Mutating a minibinder against a plastid-lipid-associated protein

The target was the putative chloroplastic plastid-lipid-associated protein 11 from Triticinae, possibly a single domain of it.

Target sequence: MASGNKVKVTVVPNQIARGLETQSAPSRLADIVSCIDALAASAPDADTVSDAAKLSGTWRLLWTTEQEQLFIVRNAPTFRTAAGDVLQVIDVPGGSLNNVITFPPSGAFVVNGSIEIQPPQRVNFRFTRAMLKGGNWEVPFPPFGKGWFDTVYLDDEIRVAKDIRGDYLVVERAPYSWNG

Starting binder sequence: MLSEKEELKAALELVLIKQSWRIVNDPDVTEEEVEDFLKVLDEVEDEVFPDNPARRKLIRELRDLVEEKKRELQ

Here is the predicted structure of the unmutated complex.
């Protein structure tokens, strides 16, 4: 018995991991969404954002409903490139969030942003800079976008969020730190 | 077997599509932000793809979509 809603809460990370292996299957999508919603409902007041060290880090995308991210992942091979890791780099003490799509070996689309922590679960954000960079060149983009996401689950390895648009995000702590 | 620069050009194409979709659907975007994005489309068309008809055509289609958003803000 690991938590307050003992049985309901402890099963979600494993089901999410298995569902992400089959993300293209429509029935798996519904299972994952139901799991995340149940997790969120079971502990809506859990404070997931006040521990700055635990929230901060390089988070790597495992699963999302964001159509823009899915477009990149699904179509990169058709455009004869390879999308690499999709990252969200959070630095709570520095007040920053950087969304990154990597394009190996050296390319990245980077969107810098500022954040404001609003306990128990909310991070407000505003994007402040954006560029596609790699090698000796860079294409700047205007930064646009603001909103919030609620971190409905957080442990040392997994973070699950729902955002203002109703999209879901499941990320793992990356086995590396992105520093570019 | 693309070079790194050619792979980055392909990545740029993907990112242009993604960001065009985002800006058209952003309820809070300003006319200035849309204008700045249109400038990026123009610069990429002229500087990155000057001799690539297919990619120039794609960028013009994205430009038309983003111009429609700009008109809605006016």
């Amino acid at each position: 018995m690991a938590s307050g809603n003992k049985v309901k809460v402890t099963v979600v990370p494993n089901q999410i991991a298995r569902g992400l292996e089959t993300q293209s299957a429509p029935s798996r999508l519904a299972d994952i969404v139901s799991c995340i919603d149940a997790l969120a409902a079971s502990a809506p007041d859990a404070d997931t954002v006040s521990d700055a060290a635990k929230l901060s880090g390089t988070w790597r995308l495992l699963w999302t409903t964001e159509q823009e991210q899915l477009f990149i992942v699904r179509n990169a091979p058709t455009f004869r490139t390879a999308a690499g890791d999709v990252l969200q780099v959070i630095d709570v003490p520095g007040g920053s969030l950087n969304n990154v799509i990597t394009f190996p070996p050296s390319g990245a689309f980077v969107v810098n942003g500022s954040i404001e922590i609003q306990p128990p679960q909310r991070v407000n954000f505003r994007f402040t800079r954006a560029m596609l960079k790699g090698g000796n060149w860079e294409v700047p983009f205007p930064p646009f976008g603001k909103g919030w996401f609620d971190t409905v689950y957080l442990d040392d390895e997994i973070r699950v969020a729902k955002d203002i648009r109703g999209d879901y995000l499941v990320v793992e702590r990356a086995p590396y730190s992105w520093n570019g | 077997m693309l070079s790194e620069k050619e792979e980055l050009k392909a990545a740029l194409e993907l990112v242009l599509i993604k960001q065009s979709w985002r800006i058209v659907n952003d309820p809070d975007v300003t006319e200035e932000e849309v204008e700045d994005f249109l400038k990026v489309l123009d610069e990429v068309e002229d500087e990155v793809f000057p001799d690539n008809p297919a990619r120039r055509k794609l960028i013009r289609e994205l430009r038309d979509l983003v111009e429609e958003k700009k008109r809605e803000l006016q």

All structures and outcomes here were computed, so every verdict reflects a prediction rather than a measured affinity.

Round 1 made E7M+D36E+F37D in the starting binder. Glu7, in the first helix, had a backbone hydrogen bond to target Thr81. In the second helix, Asp36 touched target Pro142, and Phe37 lay against Phe141 and Pro142. Together the mutations severely compromised the predicted affinity. No reliable pose emerged, but putting a charge where a ring had covered nonpolar surface was a plausible cost. The starting design remained the current lead.

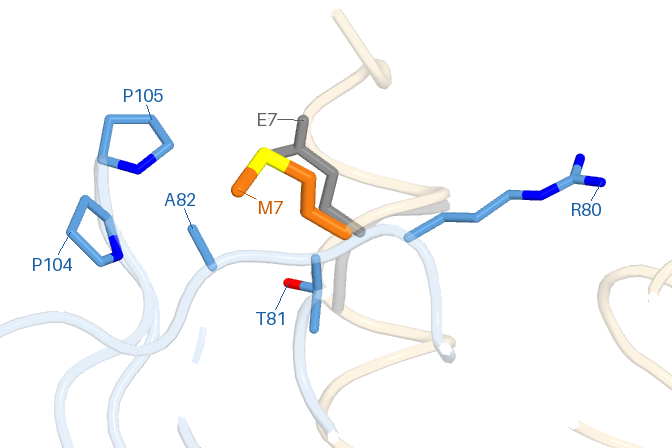
E7M near target Arg80, Thr81 and Pro105, with the old side chain gray, the new one orange and target residues blue. Each close-up shows one of several predicted models, with close polar atoms joined by dashes; the discussion ignores those that don't recur across predictions.

Round 2 tried L8I+I17W+D28Y. In the first helix, Leu8 touched target Gly134 and Trp137, and Ile17 met Phe71 and Phe79; Asp28, in the connecting loop, rested on target Lys146. Recognition was predicted to deteriorate, and the variant was dropped. Ile8 kept only Trp137, Trp17 kept only Phe71, and Tyr28 moved to target Ile164. Binder Glu4 also lost its hydrogen bond to target Ser106, so the new shapes may have seated the helix less well.

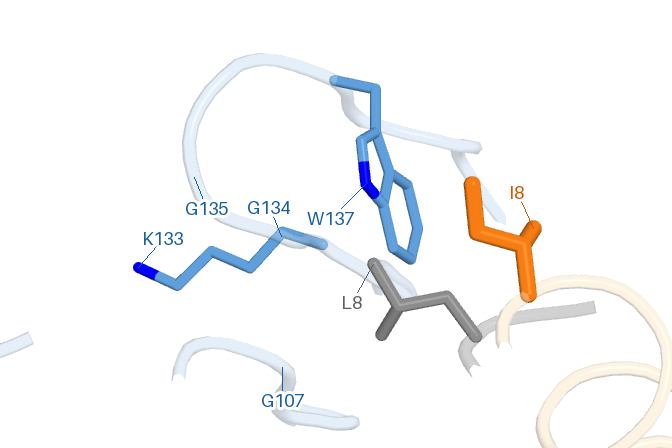
L8I beside target Gly134, Gly135 and Trp137.

Round 3 placed K9D+A10R+L12F in the first helix. Lys9 only grazed target Trp137, Ala10 sat on Phe79 and Thr81, and Leu12 nestled among Leu132, Val139 and Phe141. The computed result was much weaker binding, leaving the current lead in place. Asp9 made no lasting contact, Arg10 scarcely reached Thr81, and Phe12 exchanged Phe141 for Trp137. The bulkier residues may have fitted these close-packed sites poorly.

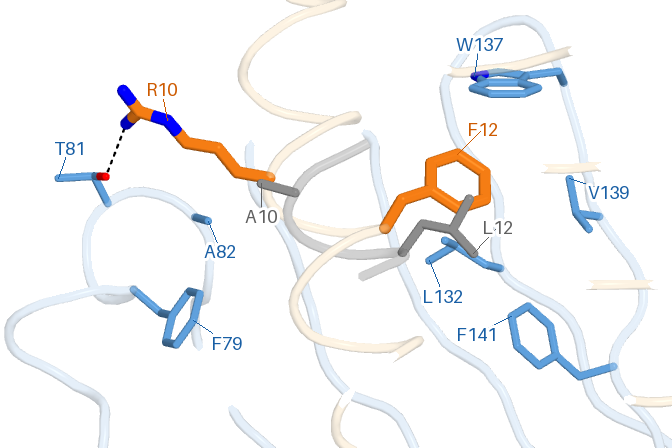
L12F and A10R with target Phe79, Thr81, Leu132, Trp137 and Phe141.

Round 4 combined R22F+F37W. Arg22, late in the first helix, lay against target Glu68 and Phe144, while Phe37 covered Phe141 and Pro142. All told, the variant was predicted to bind far more weakly and was discarded. It could not be placed with confidence. Removing a positive charge beside Glu68 or crowding position 37 could each have been responsible.

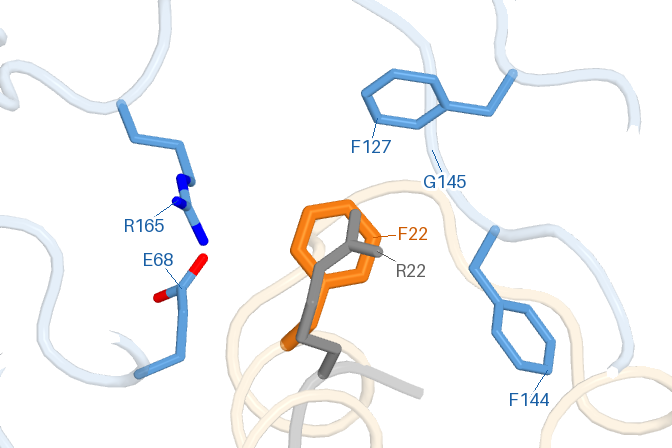
R22F near target Glu68, Phe144 and Arg165.

Round 5 tested L14F+F37D+V40M. Leu14, midway along the first helix, was surrounded by target Phe71, Asn75, Ala76 and Phe79. Phe37 and Val40 both reached target Phe141 from the second helix. These mutations sharply reduced the modelled affinity and were not kept. The pose was again uncertain. Asp37 had now appeared in two large setbacks, although a ring may also have been too big for the space around Leu14.

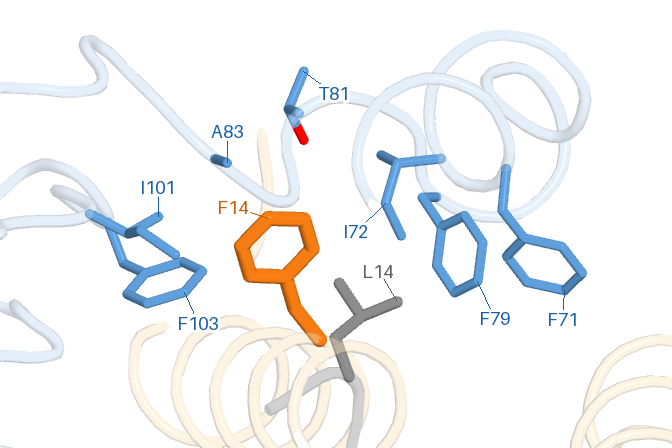
L14F among target Phe71, Ile72, Phe79 and Phe103.

Round 6 introduced E7I+L12V+I23M. Glu7 had its backbone bond to target Thr81, Leu12 sat in the Leu132, Val139 and Phe141 patch, and Ile23, toward the end of the first helix, touched target Phe144. Recognition was expected to deteriorate greatly, so the current lead stood. No dependable structure was available to explain why. Valine has less reach than leucine, and both it and isoleucine branch near the backbone, which suits a helix less well.

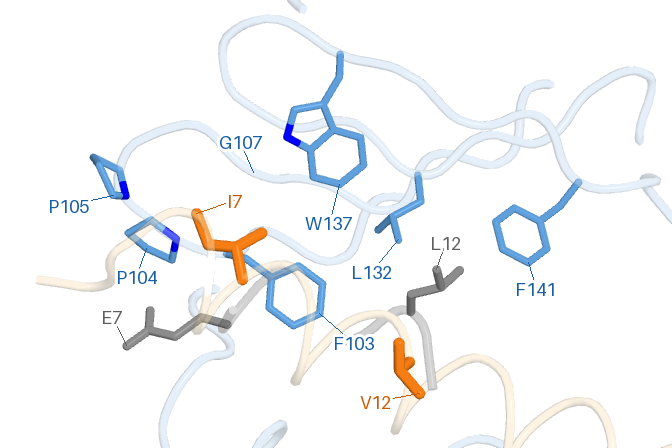
E7I and L12V with target Pro104, Pro105, Leu132 and Phe141.

Round 7 made K5R+L12Q+E13L, all in the first helix. Lys5 brushed target Trp137, Leu12 filled its nonpolar patch, and Glu13 leaned on target Phe79. The calculation gave much weaker binding, and the set was abandoned. The binder shifted: Arg5 found no stable partner, Gln12 retained only a faint touch on Leu132, and Leu13 stayed on Phe79. Binder Leu14 lost target Phe71 and Asn75. A polar amide at position 12 probably anchored the helix poorly.

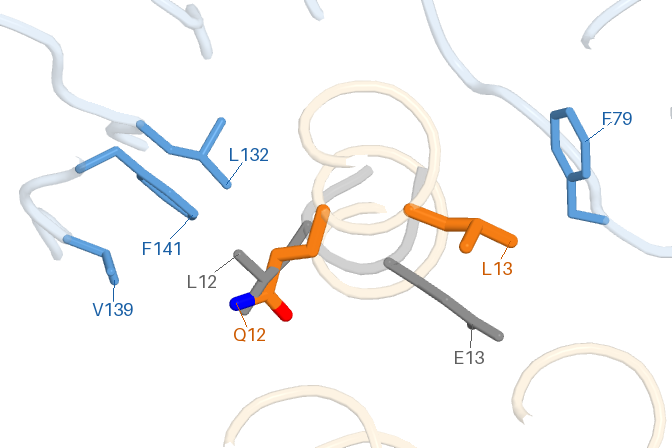
L12Q and E13L with target Phe79, Leu132, Val139 and Phe141.

Round 8 altered the same helix with V15I+I17V+Q19R. Val15 touched target Phe103, Phe109 and Phe141, Ile17 met Phe71 and Phe79, and Gln19 lay on Phe109 and Phe141. Overall, the variant was predicted to bind more weakly and was set aside. Ile15 added target Leu132, but Val17 lost Phe71. Arg19 left Phe141 for Phe144 and formed a salt bridge with target Glu68, as did binder Arg22. The new charge pairs apparently did not repay the lost packing.

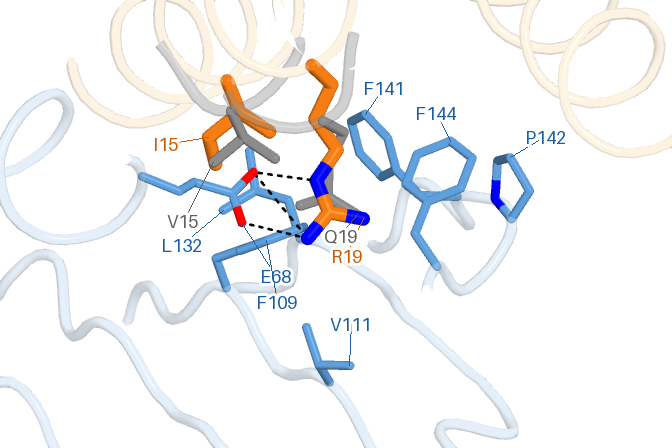
V15I and Q19R with target Glu68, Phe109, Leu132, Phe141 and Phe144.

Round 9 tried L8M+R22K+I23L. Leu8 touched target Gly134 and Trp137, Arg22 met Glu68 and Phe144, and Ile23 also rested on Phe144. These mutations improved the predicted affinity, and the variant became the current lead. Met8 kept Trp137, while Lys22 and Leu23 both held Phe144. Binder Glu4 gained a hydrogen bond to the backbone of target Gly135, and binder Glu33 reached Phe144, although Val40 lost Phe141. Similar chemistry in slightly different shapes may have let the helix settle better, but no mutation could be credited alone.

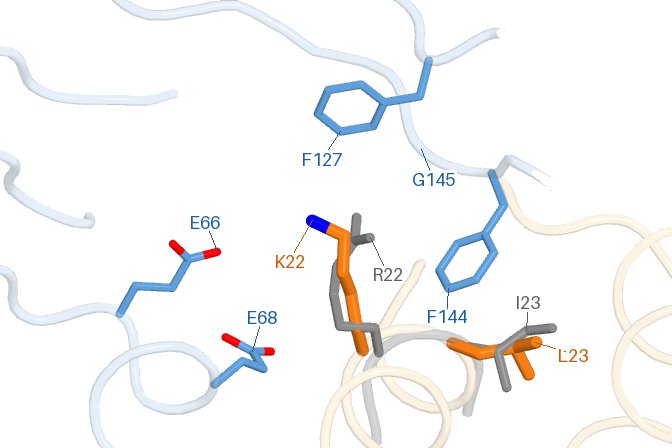
R22K and I23L near target Glu66, Glu68 and Phe144.

Round 10 added L12F+L16R+F37M to that design. All three old residues touched target Phe141, Leu16 doing so from the first helix; Leu12 also met Leu132 and Val139, and Phe37 met Pro142. Recognition was predicted to fall steeply, and the current lead was retained. Phe12 kept the same partners, but Arg16 hardly touched Phe141 and Met37 had no consistent contact. Stripping nonpolar cover from Phe141 was a likely cost.

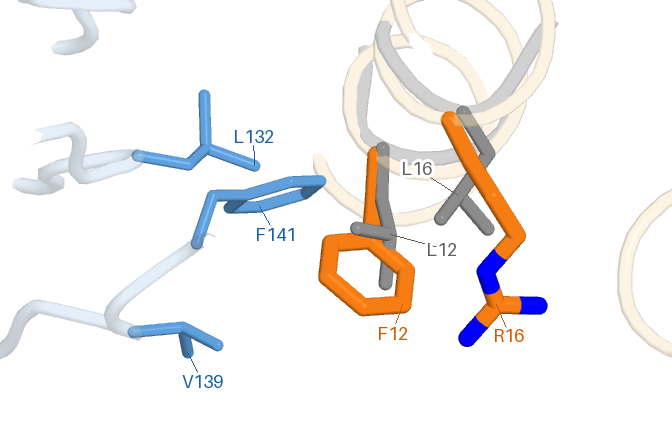
L12F and L16R with target Leu132, Val139 and Phe141.

Round 11 tested A10N+A11Q+F37M. In the first helix, Ala10 touched target Thr81 and Ala11 touched Phe103, while Phe37 still covered Phe141 and Pro142. Binding was computed to be tighter, making this the current lead. Asn10 hydrogen-bonded to the backbone of target Phe79 and Arg80, Gln11 extended across Thr81, Phe103 and Leu132, and Met37 kept Pro142. The amides probably reached surface that alanine could not. Since Met37 was tolerated here, the loss in round 10 more likely involved Phe12 or Arg16.

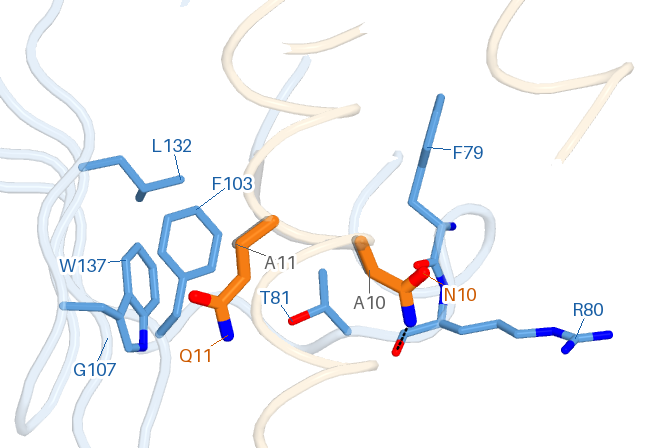
A11Q and A10N with target Phe79, Arg80, Thr81, Phe103 and Leu132.

Round 12 paired L23R+D28S. Leu23 lay on target Phe144, and the loop residue Asp28 touched target Lys146. Taken together, the variant was expected to bind far more weakly and went no further. No trustworthy pose was found. Trading a nonpolar side chain for a positive one, while removing a negative charge near Lys146, may have made this end of the binder a poor match.

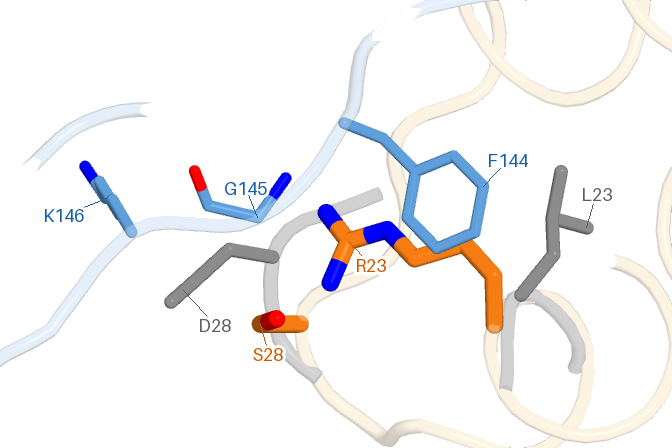
L23R and D28S, laid onto the earlier design's pose, beside target Phe144, Gly145 and Lys146.

Round 13 made Q19Y+D28F+E33W. Gln19 touched target Phe109 and Phe141, Asp28 touched Lys146, and Glu33, in the second helix, touched Phe144. The predicted affinity was badly compromised, and the current lead stayed. Yet Tyr19 added target Pro142 and Phe144 and hydrogen-bonded to the Pro142 backbone, Phe28 added Ile164, and Trp33 added Gly145. Although binder Lys18 lost target Ile101, the contacts did not explain so large a drop.

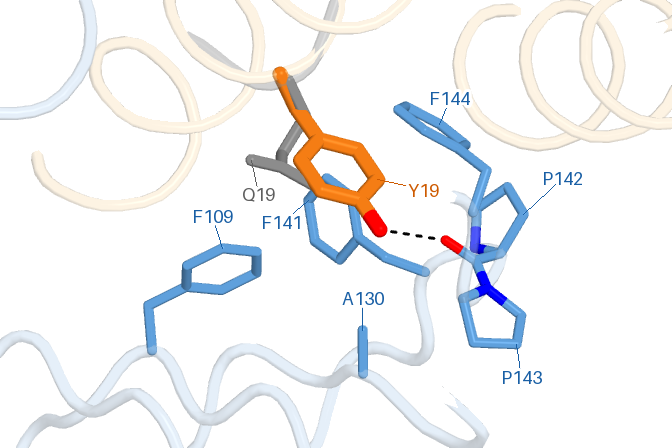
Q19Y with target Phe109, Phe141, Pro142 and Phe144.

Round 14 tried E13R+V15F. Glu13 rested on target Phe79, and Val15 sat among Phe103, Phe109 and Phe141. Recognition was modelled as deteriorating severely, so neither mutation was kept. The binder's position was uncertain. A ring at position 15 may have overfilled a site already lined with rings, though the charge reversal at 13 could also have mattered.

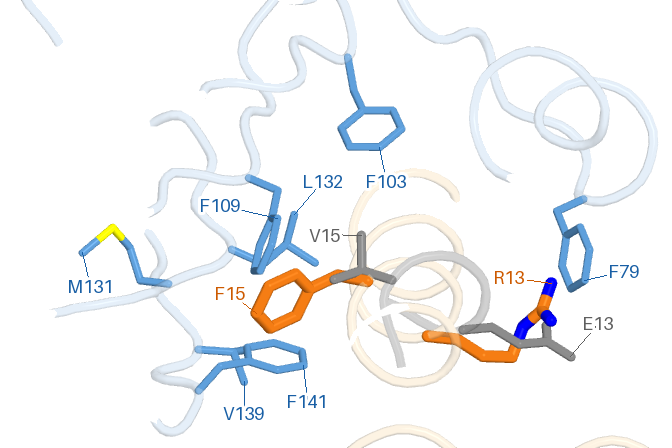
V15F and E13R, laid onto the earlier design's pose, with target Phe79, Phe103, Phe109 and Phe141.

Round 15 introduced E7S+Q11R+E33A. Glu7 by now only skimmed target Pro104 and Pro105, Gln11 spanned Thr81, Phe103 and Leu132, and Glu33 touched Phe144. Computed binding was essentially unaltered, and the current lead was kept. Ser7 and Ala33 made little or no contact. Arg11 held Phe103 and hydrogen-bonded to the backbone of target Phe103, Pro104 and Ser106, perhaps offsetting the packing given up.

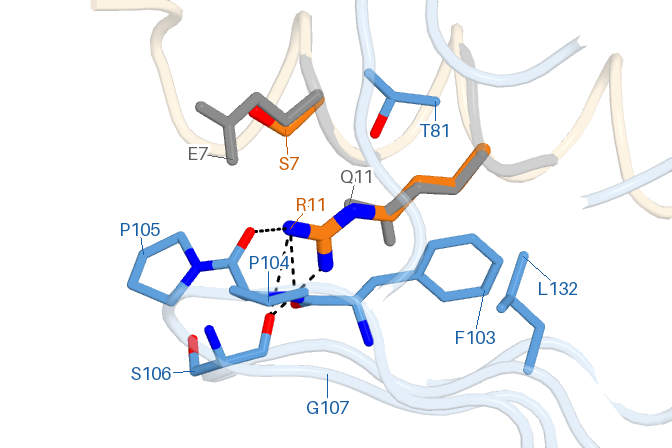
Q11R and E7S with target Thr81, Phe103, Pro104 and Ser106.

Round 16 combined L14Y+L16W+E33F. Leu14 was enclosed by target Phe71, Ile72, Asn75, Ala76, Phe79 and Phe103, while Leu16 touched Phe141 and Glu33 touched Phe144. In sum, the variant was predicted to bind much more weakly and was rejected. As with the ring at position 14 in round 5, no convincing pose resulted. This suggested a pocket sized for leucine, although neither round isolated that position.

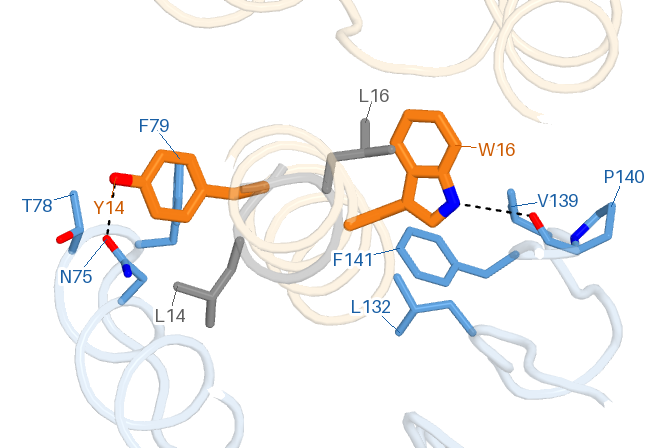
L14Y and L16W with target Asn75, Phe79, Val139 and Phe141.

Round 17 tested W21M+V40F. Trp21, in the first helix, made only glancing contact with target Glu68, as did Val40, in the second, with Pro140 and Pro142. The pair raised the predicted affinity and was carried forward. Met21 settled against target Glu68 and Phe71, and Phe40 covered Val139, Phe141 and Pro142. Both underused positions now met nonpolar surface, which likely outweighed losses such as the hydrogen bond from binder Asn10 to target Arg80.

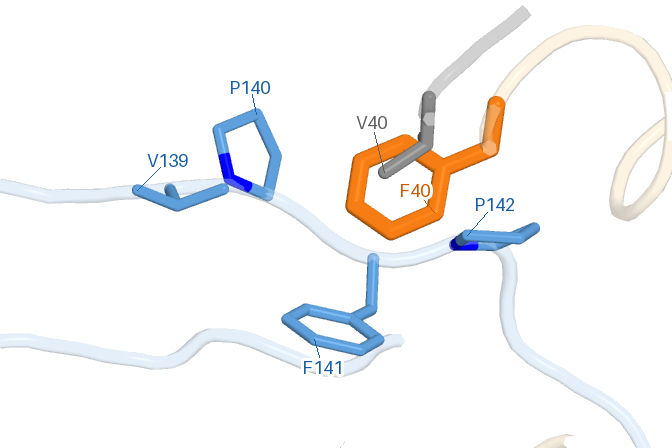
V40F with target Val139, Pro140, Phe141 and Pro142.

The round 17 design was the best overall. It carried L8M+A10N+A11Q+W21M+R22K+I23L+F37M+V40F, had a confidently modelled interface, and was predicted to bind far better than the start.

Final binder sequence: MLSEKEEMKNQLELVLIKQSMKLVNDPDVTEEEVEDMLKFLDEVEDEVFPDNPARRKLIRELRDLVEEKKRELQ

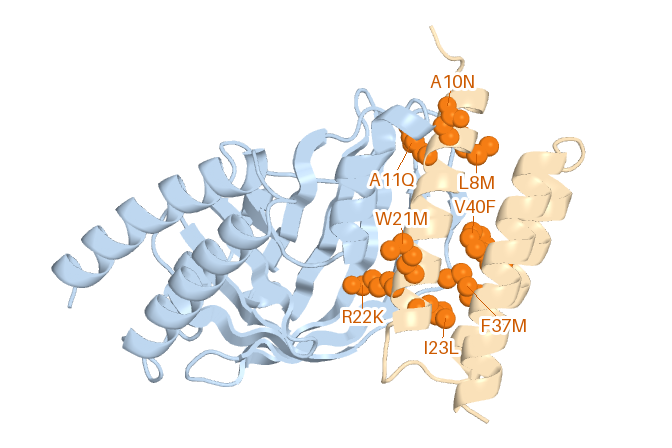
The final complex, with the target pale blue, the binder pale orange and side chains that differ from the start as orange spheres.

For this target, the predictions favored a first helix that laid moderately sized nonpolar side chains across an aromatic surface. Binder Leu12 sat against target Leu132 and Phe141, Leu14 in the pocket by Phe71 and Phe79, Val15 among Phe103, Phe109 and Phe141, and Ile17 on Phe71 and Phe79. Flexible methionines suited position 8, by target Trp137, and position 21, by Phe71. Amides suited binder positions 10, 11 and 19, with arginine also tolerated at 11.

Further along, the predictions favored covering target Val139, Phe141, Pro142 and Phe144 with binder Leu23, Met37 and Phe40. Polar residues completed the edges: binder Glu4 hydrogen-bonded to target Asn136, Asn25 hydrogen-bonded to Glu68, and Lys22 formed a salt bridge with Glu66, despite lying near the like-charged Arg165.

The models disfavored variants that replaced binder Leu12, put rings at 14 or 15, put charges at 16, 23 or 37, or changed Ile17 or Asp28. Because mutations always came in groups, these remain inferences. Extra contacts alone did not ensure better predicted binding, and the one added ring that was kept went where the old side chain had scarcely reached the target.